Designing a nanobody against a bacterial alpha/beta hydrolase

The starting design is a nanobody that meets its target, a bacterial alpha/beta hydrolase family protein, through its CDR loops and part of its framework.

Target sequence: MWLAGFSFGSYISIAHARQLDAAALISVAPPVGRWPFDALALPGCPWLVVQGENDEVVDPQAVFDFVERLESKPVLIRMPDTGHFFHRRLMDLRGAVRHAIRGWLPPPREVT

Starting nanobody: QVQLQESGGGLVQAGGSLRLSCAASGRTISDYVVGWFRQAPGKEREFVATISSNGRSTYYTDSVKGRFTISRDNAKNTVYLQMNSLKPDDTAVYYCAAIRLGLSEDGDLNIDKYWGQGTQVTVSS

The predicted pose of the binder on its target:
């Protein structure tokens, strides 16, 4: 099972990833500076964090510093010119996530 | 399909109050994060406030903190912005937006984002 969380929902999905035995976790715009992310039990699965650099709700630097402090780091995607609601950036978000997780998917089957 | 309709805008004197509503139709937005944005003439659209899907977490831009309150009533499929102590600098068209991200069974992001049409707020000095 793959988990994704956006904004405040990312705290919940990170907090429960181990309990739910998540196979992968995607966290978009996690509010690191506002909630106690340092106290969370870290996921034991492949983990992607995506953060807009112009986010009006979540301090982007707090997210980047949080990721840097982790011993087992998630993949981090920093999206330039991107706010919290991804205005005019939704296709970029979808494309960045798809590209980053490509190696996490099983290989395609050969057509016989 | 979700349609968002703002209402409650108008002309008010500085120091006054207005309550904006963002009513959703088509389907419930109870699992969406909702935000208010505003755009003054000649300016970029700017973030004002946002509220989590369960209503427990809110954030405000610094210029409205302590004056504006965002809330939601999921039973009515509606989000509100209570605007108190209004200033001329609050004059703008106010838009609501609703966004939800999820995963398909194939691992692709499902992105649902909708904007309302906007409601004019004019604060006279």
């Amino acid at each position: 099972m793959w988990l994704a969380g956006f904004s405040f929902g990312s705290y919940i999905s990170i907090a429960h990833a181990r309990q739910l035995d998540a196979a992968a976790l995607i966290s978009v715009a996690p509010p690191v500076g506002r909630w106690p992310f340092d106290a969370l039990a870290l996921p034991g699965c492949p983990w992607l964090v995506v953060q807009g650099e112009n986010d009006e709700v979540v301090d982007p630097q707090a997210v980047f510093d949080f990721v840097e402090r982790l011993e087992s780091k998630p993949v981090l995607i920093r999206m330039p010119d991107t706010g919290h609601f991804f205005h005019r950036r939704l296709m970029d978000l979808r494309g960045a996530v798809r590209h980053a997780i490509r190696g996490w998917l099983p290989p395609p089957r050969e057509v016989t | 399909q979700v349609q968002l309709q703002e209402s409650g805008g108008g002309l008010v004197q500085a120091g006054g109050s207005l309550r904006l509503s963002c009513a959703a139709s088509g389907r419930t937005i109870s699992d969406y994060v909702v935000g208010w944005f505003r755009q003054a003439p000649g300016k970029e659209r700017e973030f004002v406030a946002t509220i989590s899907s369960n209503g427990r977490s809110t954030y405000y831009t610094d210029s409205v903190k302590g004056r504006f309150t965002i809330s939601r009533d999921n039973a009515k499929n509606t989000v509100y912005l209570q605007m108190n102590s209004l200033k001329p600098d609050d004059t703008a068209v106010y838009y609501c937006a609703a966004i939800r991200l999820g995963l398909s069974e194939d691992g692709d992001l499902n992105i649902d984002k909708y904007w309302g049409q906007g409601t004019q707020v004019t604060v006279s000095s």

Residues are numbered sequentially along each chain, not by an antibody scheme. The structures and the direction of every binding change are computed predictions, with no measurement to confirm them.

The binder's CDR3 covers a largely hydrophobic surface. Its I99, L101 and L103 lie along the target's N-terminal stretch from W2 to F6, while L109 and I111 rest on the target helix running through L90, L93, R94 and V97. CDR2 sits against the target's F8, R34 and V57, and the binder's framework residues F37, F47 and W115 meet the target loops bearing F85, V57 and H87. Each mutant is made from, and compared with, the current lead, which at first is this design. All swaps are in the binder.

What does Y59G do in CDR2? It is predicted to be harmful. The tyrosine lies against the target's F8, R34 and V57, whereas glycine only grazes R34 and V57. Removing the ring probably leaves a gap between these residues. The starting design remains the lead.

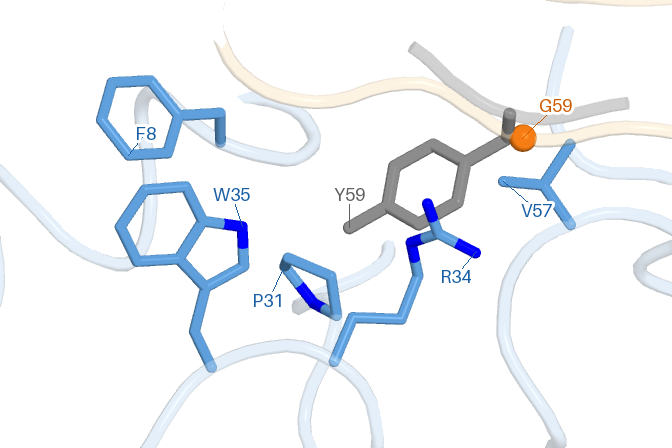
Y59G near the target's F8, R34, W35 and V57, with the old side chain in gray, the new residue in orange and the target in blue. Only one of the repeated predictions is pictured each time, with dashes for its possible hydrogen bonds; the description keeps to bonds found in a majority of the models.

How does S52G, in the same loop, fare? This swap is predicted to be harmless, with no real change, and is not kept. Serine touches the target's F8 and glycine makes no lasting contact, but the binder's N54 now reaches F8, which may make up for the loss.

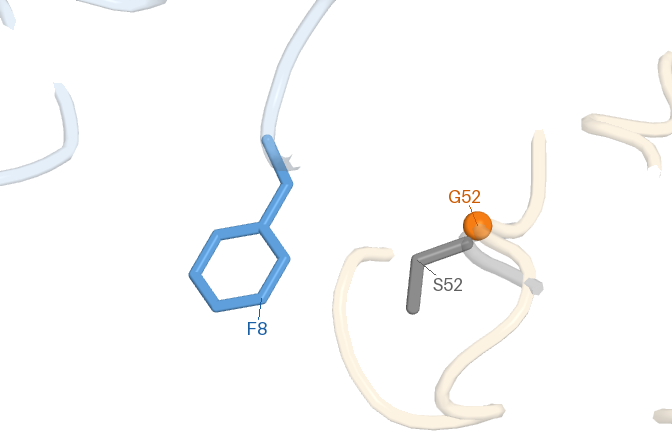
S52G beside the target's F8.

What comes of S57T + Y59M + D108Y? The combination is predicted to be very harmful and is dropped. In the lead, the binder's S57 touches the target's F8, Y59 covers the patch next to it, and D108 in CDR3 forms a salt bridge with the target's R98. The mutant cannot be placed reliably on the target. Losing the ring and the charge could both matter, but their effects cannot be separated.

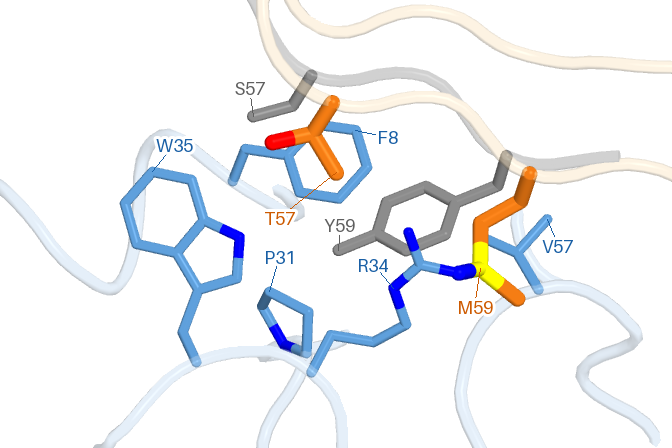
Y59M and S57T near the target's F8, R34, W35 and V57.

How does Y59Q compare with the lead? It is predicted to be harmful and is set aside. Glutamine still reaches the target's V57 but gives up F8 and R34. Taken with the glycine result, this suggests that the site favors a broad aromatic face, which a flexible polar chain cannot supply.

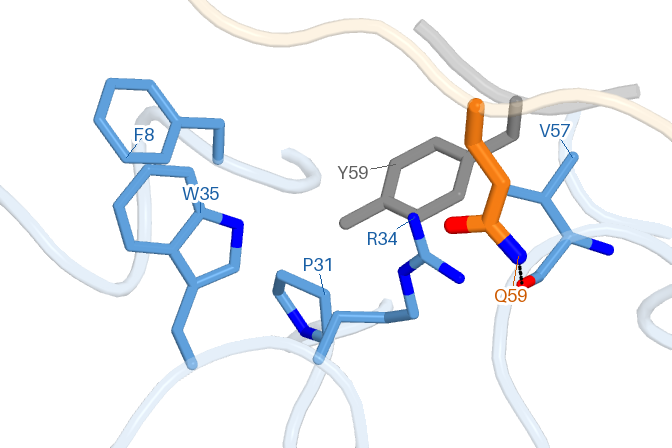
Y59Q among the target's F8, R34, W35 and V57.

What is the effect of I51F in CDR2? It is predicted to be harmful, so isoleucine stays. Both side chains only brush the target's F8, and the local contacts do not explain the result. The binder's I111 loses the target's R94 some distance away, so the larger ring may disturb the nanobody's own packing.

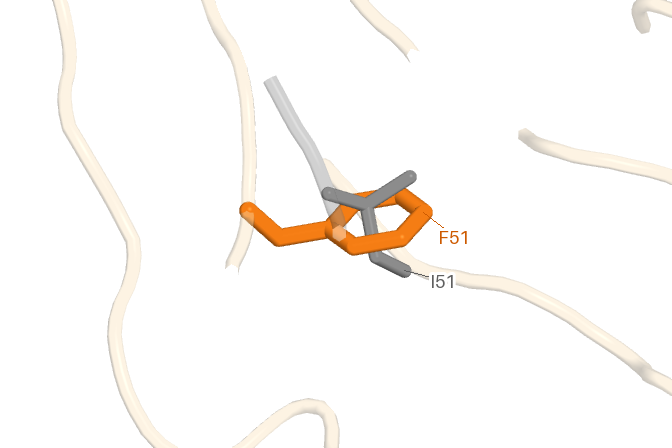
I51F, with no target residue close enough to be drawn.

What about I51L + Y59F + I99E? This mutant is predicted to be strongly harmful and is discarded. No dependable binding geometry emerges. The CDR2 swaps are chemically mild, whereas I99E puts a charge where isoleucine sits against the target's F6 and F85. That makes it the likeliest cause, though it is not tested alone.

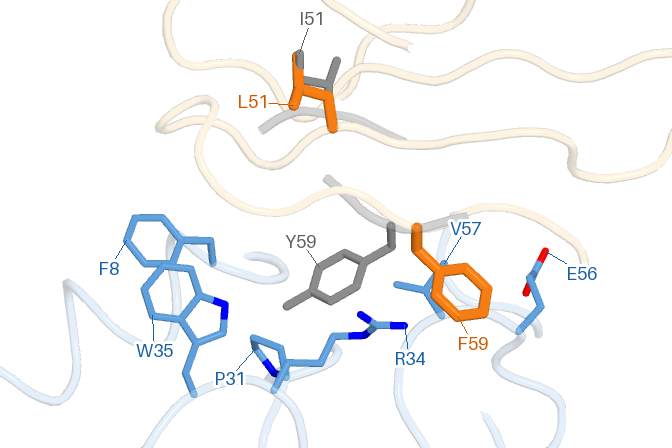
Y59F and I51L, shown with the target's F8, R34, W35, E56 and V57.

How does CDR3 respond to I99F + I111F + K113I? The set is predicted to be very harmful, and the lead is unchanged. The mutant's position on the target is uncertain. Rings may crowd the spaces that the isoleucines fill beside the target's F6 and F85 and along its helix, and I113 lacks the side-chain donor with which lysine hydrogen-bonds to the F85 backbone. Any of these could contribute.

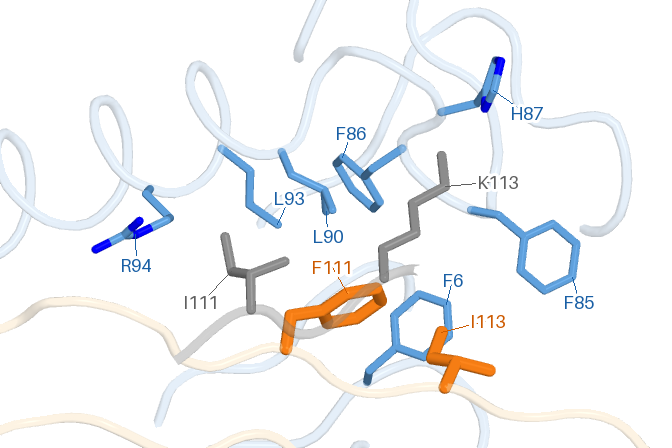
I111F and K113I near the target's F85, H87, L90, L93 and R94.

What does I99M do by itself? It is predicted to be helpful and becomes the current lead. Methionine keeps the target's F6 and F85 and also reaches F86, plausibly because its unbranched, nonpolar chain can bend between the rings. Elsewhere the binder's S57 gains packing and a hydrogen bond with the target's W35, while the binder's A97 loses F85, so the benefit may not be wholly local.

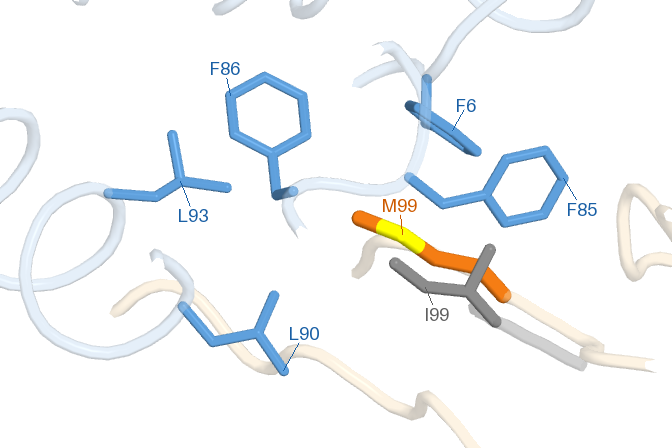
I99M among the target's F6, F85, F86, L90 and L93.

Does I111V change anything? It is predicted to be harmless, about level with the lead, and is not adopted here. The shorter valine loses the target's L93, keeps L90 and R94, and makes a backbone hydrogen bond to R94. The binder's E44 also gains a salt bridge with the target's R88. The gains and losses appear to balance.

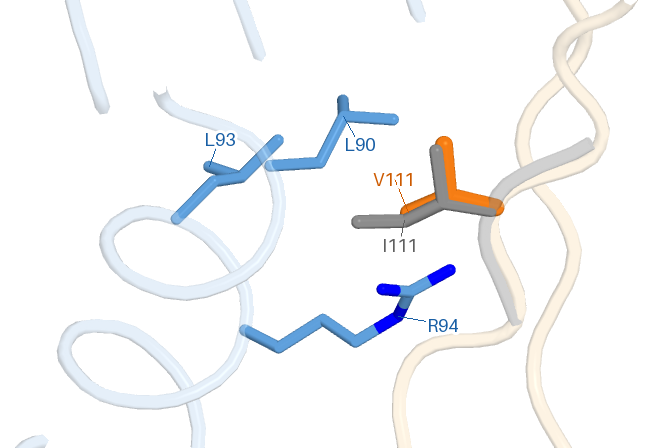
I111V against the target's L90, L93 and R94.

Where does S57Q + L101K + G107S leave the design? It is predicted to be severely harmful and is dropped. The mutant has no trustworthy placement. In the lead, the binder's S57 meets the target's F8 and W35, L101 rests on the target's F6 and V28, and G107 skims the target's W2 and I101. A lysine on the nonpolar F6 and V28 surface is a plausible problem, but the other swaps may share the blame.

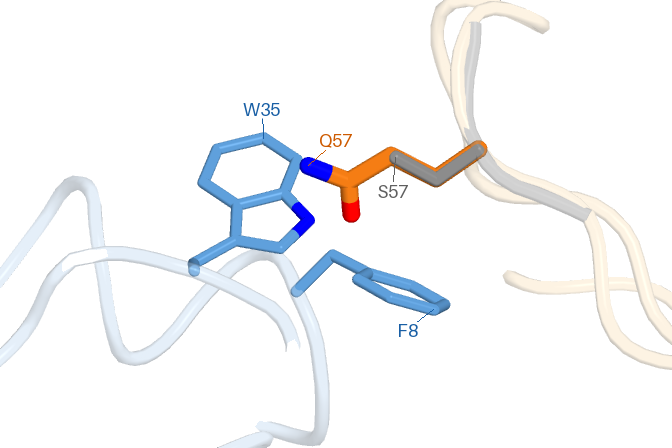
S57Q, laid onto the earlier design's pose, beside the target's F8 and W35.

What happens with I111D? It is predicted to be harmful, and the lead stands. Aspartate forms a salt bridge with the target's R94 and still touches L90, but it loses L93, the binder shifts, and the hydrogen bond to the target's W35 disappears. Valine also loses L93 without a penalty, so the cost more likely comes from placing a charge against the helix's leucines.

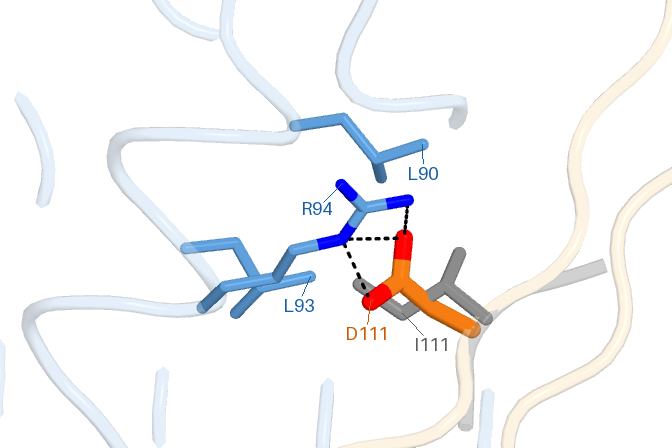
I111D against the target's L90, L93 and R94.

How does K113Q, near the end of CDR3, turn out? It is predicted to be helpful and is carried forward. Like lysine, glutamine hydrogen-bonds to the target's F85 backbone and touches L90, though it no longer leans on F85. A neutral donor may be easier to bury here. The binder also resettles: its V33 and T50 gain the target's F8, its A97 regains F85, and its S57 lets go of W35.

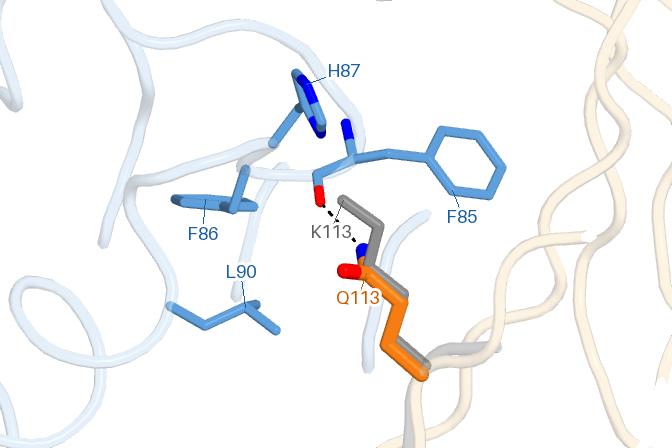
K113Q near the target's F85, F86, H87 and L90.

What follows from M99L + S104D + I111V? This mutant is predicted to be harmful and is not kept. Leucine touches the target's F6 and F85, as methionine does in the current lead. Position 104 stays off the target, and valine again loses the target's L93. The binder's V33 and T50 both lose F8, although T50 gains F85. These modest changes do not single out a cause.

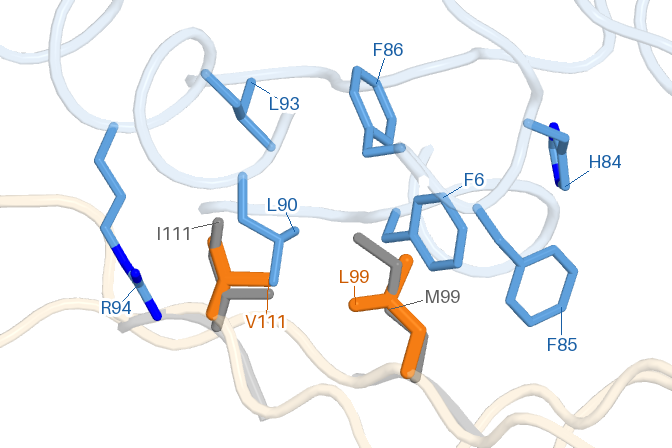
I111V and M99L with the target's F6, F85, F86, L90, L93 and R94.

And V34A + M99D + G107L? The prediction is that it is very harmful, so it is discarded. The complex cannot be modelled with confidence. The binder's V34 in CDR1 only grazes the target's F85, and G107 has no lasting contact, but M99D brings an acid to the target's phenylalanines. This echoes the mutant containing I99E, although swaps that reshape the loops could also be responsible.

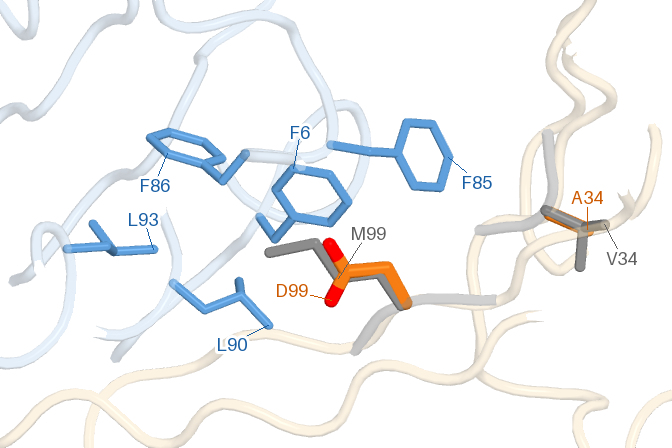
M99D and V34A, laid onto the earlier design's pose, near the target's F6, F85 and F86.

What does V33D + E105D + I111V give? Together they are predicted to be helpful, and all enter the lead. In CDR1, aspartate keeps valine's contact with the target's F6 but gives up F8 and F85. Position 105 has no stable contact before or after, and V111 keeps isoleucine's hold on the target's L90, L93 and R94. The binder's T58 gains a backbone hydrogen bond to the target's R34, and M99 reaches F86 again. The swapped residues gain nothing directly, so the benefit may come from how the loops settle.

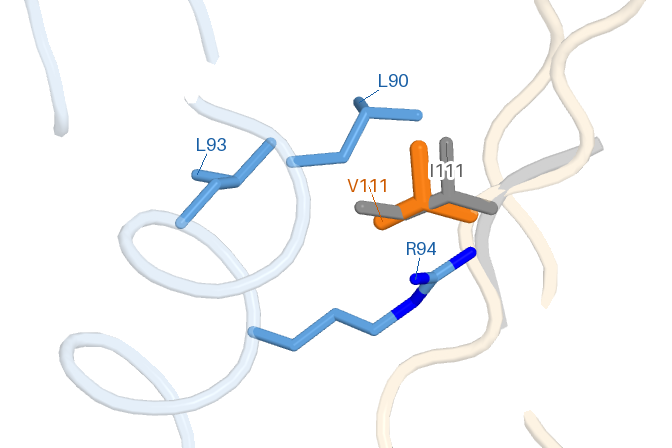
I111V, from the combined mutant, beside the target's L90, L93 and R94.

What does M99L do on its own? It is predicted to be harmless, making no clear difference, and methionine stays. Leucine holds the target's F6 and F85 but not F86. The F86 contact therefore seems dispensable, and fit against the other rings may matter more.

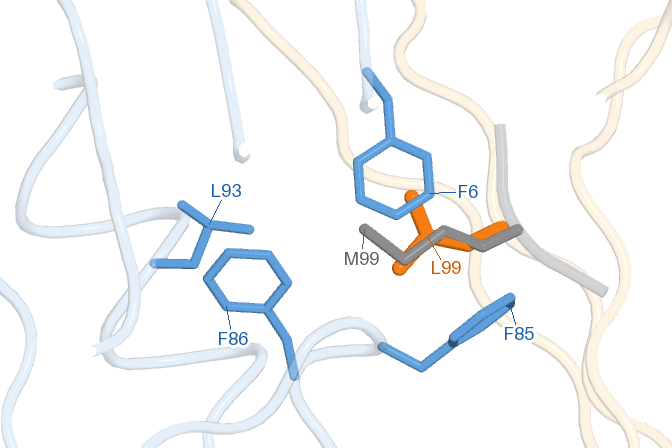
M99L among the target's F6, F85, F86 and L93.

How does N54S + M99L + L103I fare? It is predicted to be helpful and takes the lead. Serine loosens position 54's contact with the target's F8, and L99 again keeps F6 and F85. In the previous lead L103 touches only the target's W2, whereas I103 also meets L3, A4 and I26. The binder's D105 now hydrogen-bonds with W2, and L109 takes up the target's L93 as V111 releases it. Beta-branched isoleucine may suit this strand surface, but the mutant does not isolate its effect.

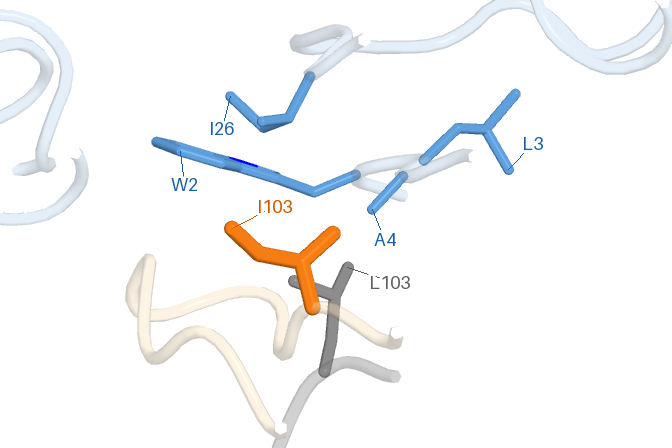
L103I against the target's W2, L3, A4 and I26.

This last lead is the best design overall and is predicted to bind far better than the start, with a confidently modelled interface. It carries V33D + N54S + I99L + L103I + E105D + I111V + K113Q.

Final nanobody: QVQLQESGGGLVQAGGSLRLSCAASGRTISDYDVGWFRQAPGKEREFVATISSSGRSTYYTDSVKGRFTISRDNAKNTVYLQMNSLKPDDTAVYYCAALRLGISDDGDLNVDQYWGQGTQVTVSS

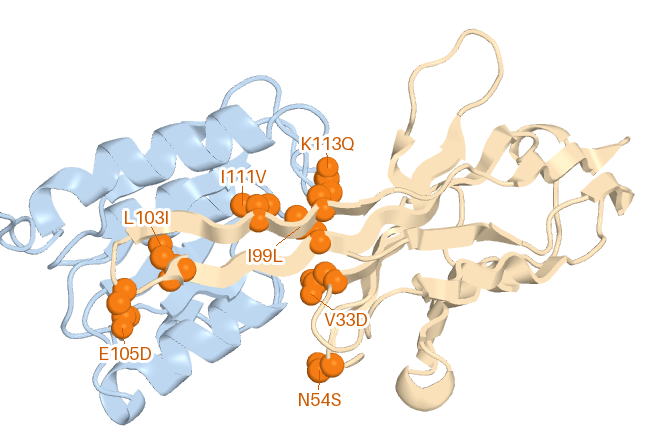
The final complex, with the target in pale blue, the binder in pale orange and side chains that differ from the start as orange spheres.

For this target, the predictions favor a CDR3 lined with medium-sized nonpolar side chains. Methionine or leucine at binder position 99 suits the target's F6 and F85. Leucine at 101 and isoleucine at 103 cover the target's strands, while leucine at 109 and valine or isoleucine at 111 cover its helix. Glutamine at 113 supplies a neutral hydrogen bond to the target's F85 backbone. In CDR2, tyrosine at 59 is favored against the target's R34 and V57, and the framework aromatics F37, F47 and W115, never varied, complete the interface.

The predictions disfavor glycine or glutamine at 59, phenylalanine at 51, and aspartate at 111, even with its salt bridge. Charges at 99 or 101 and rings at 99 or 111 also look best avoided, though that evidence comes only from mutants with several swaps.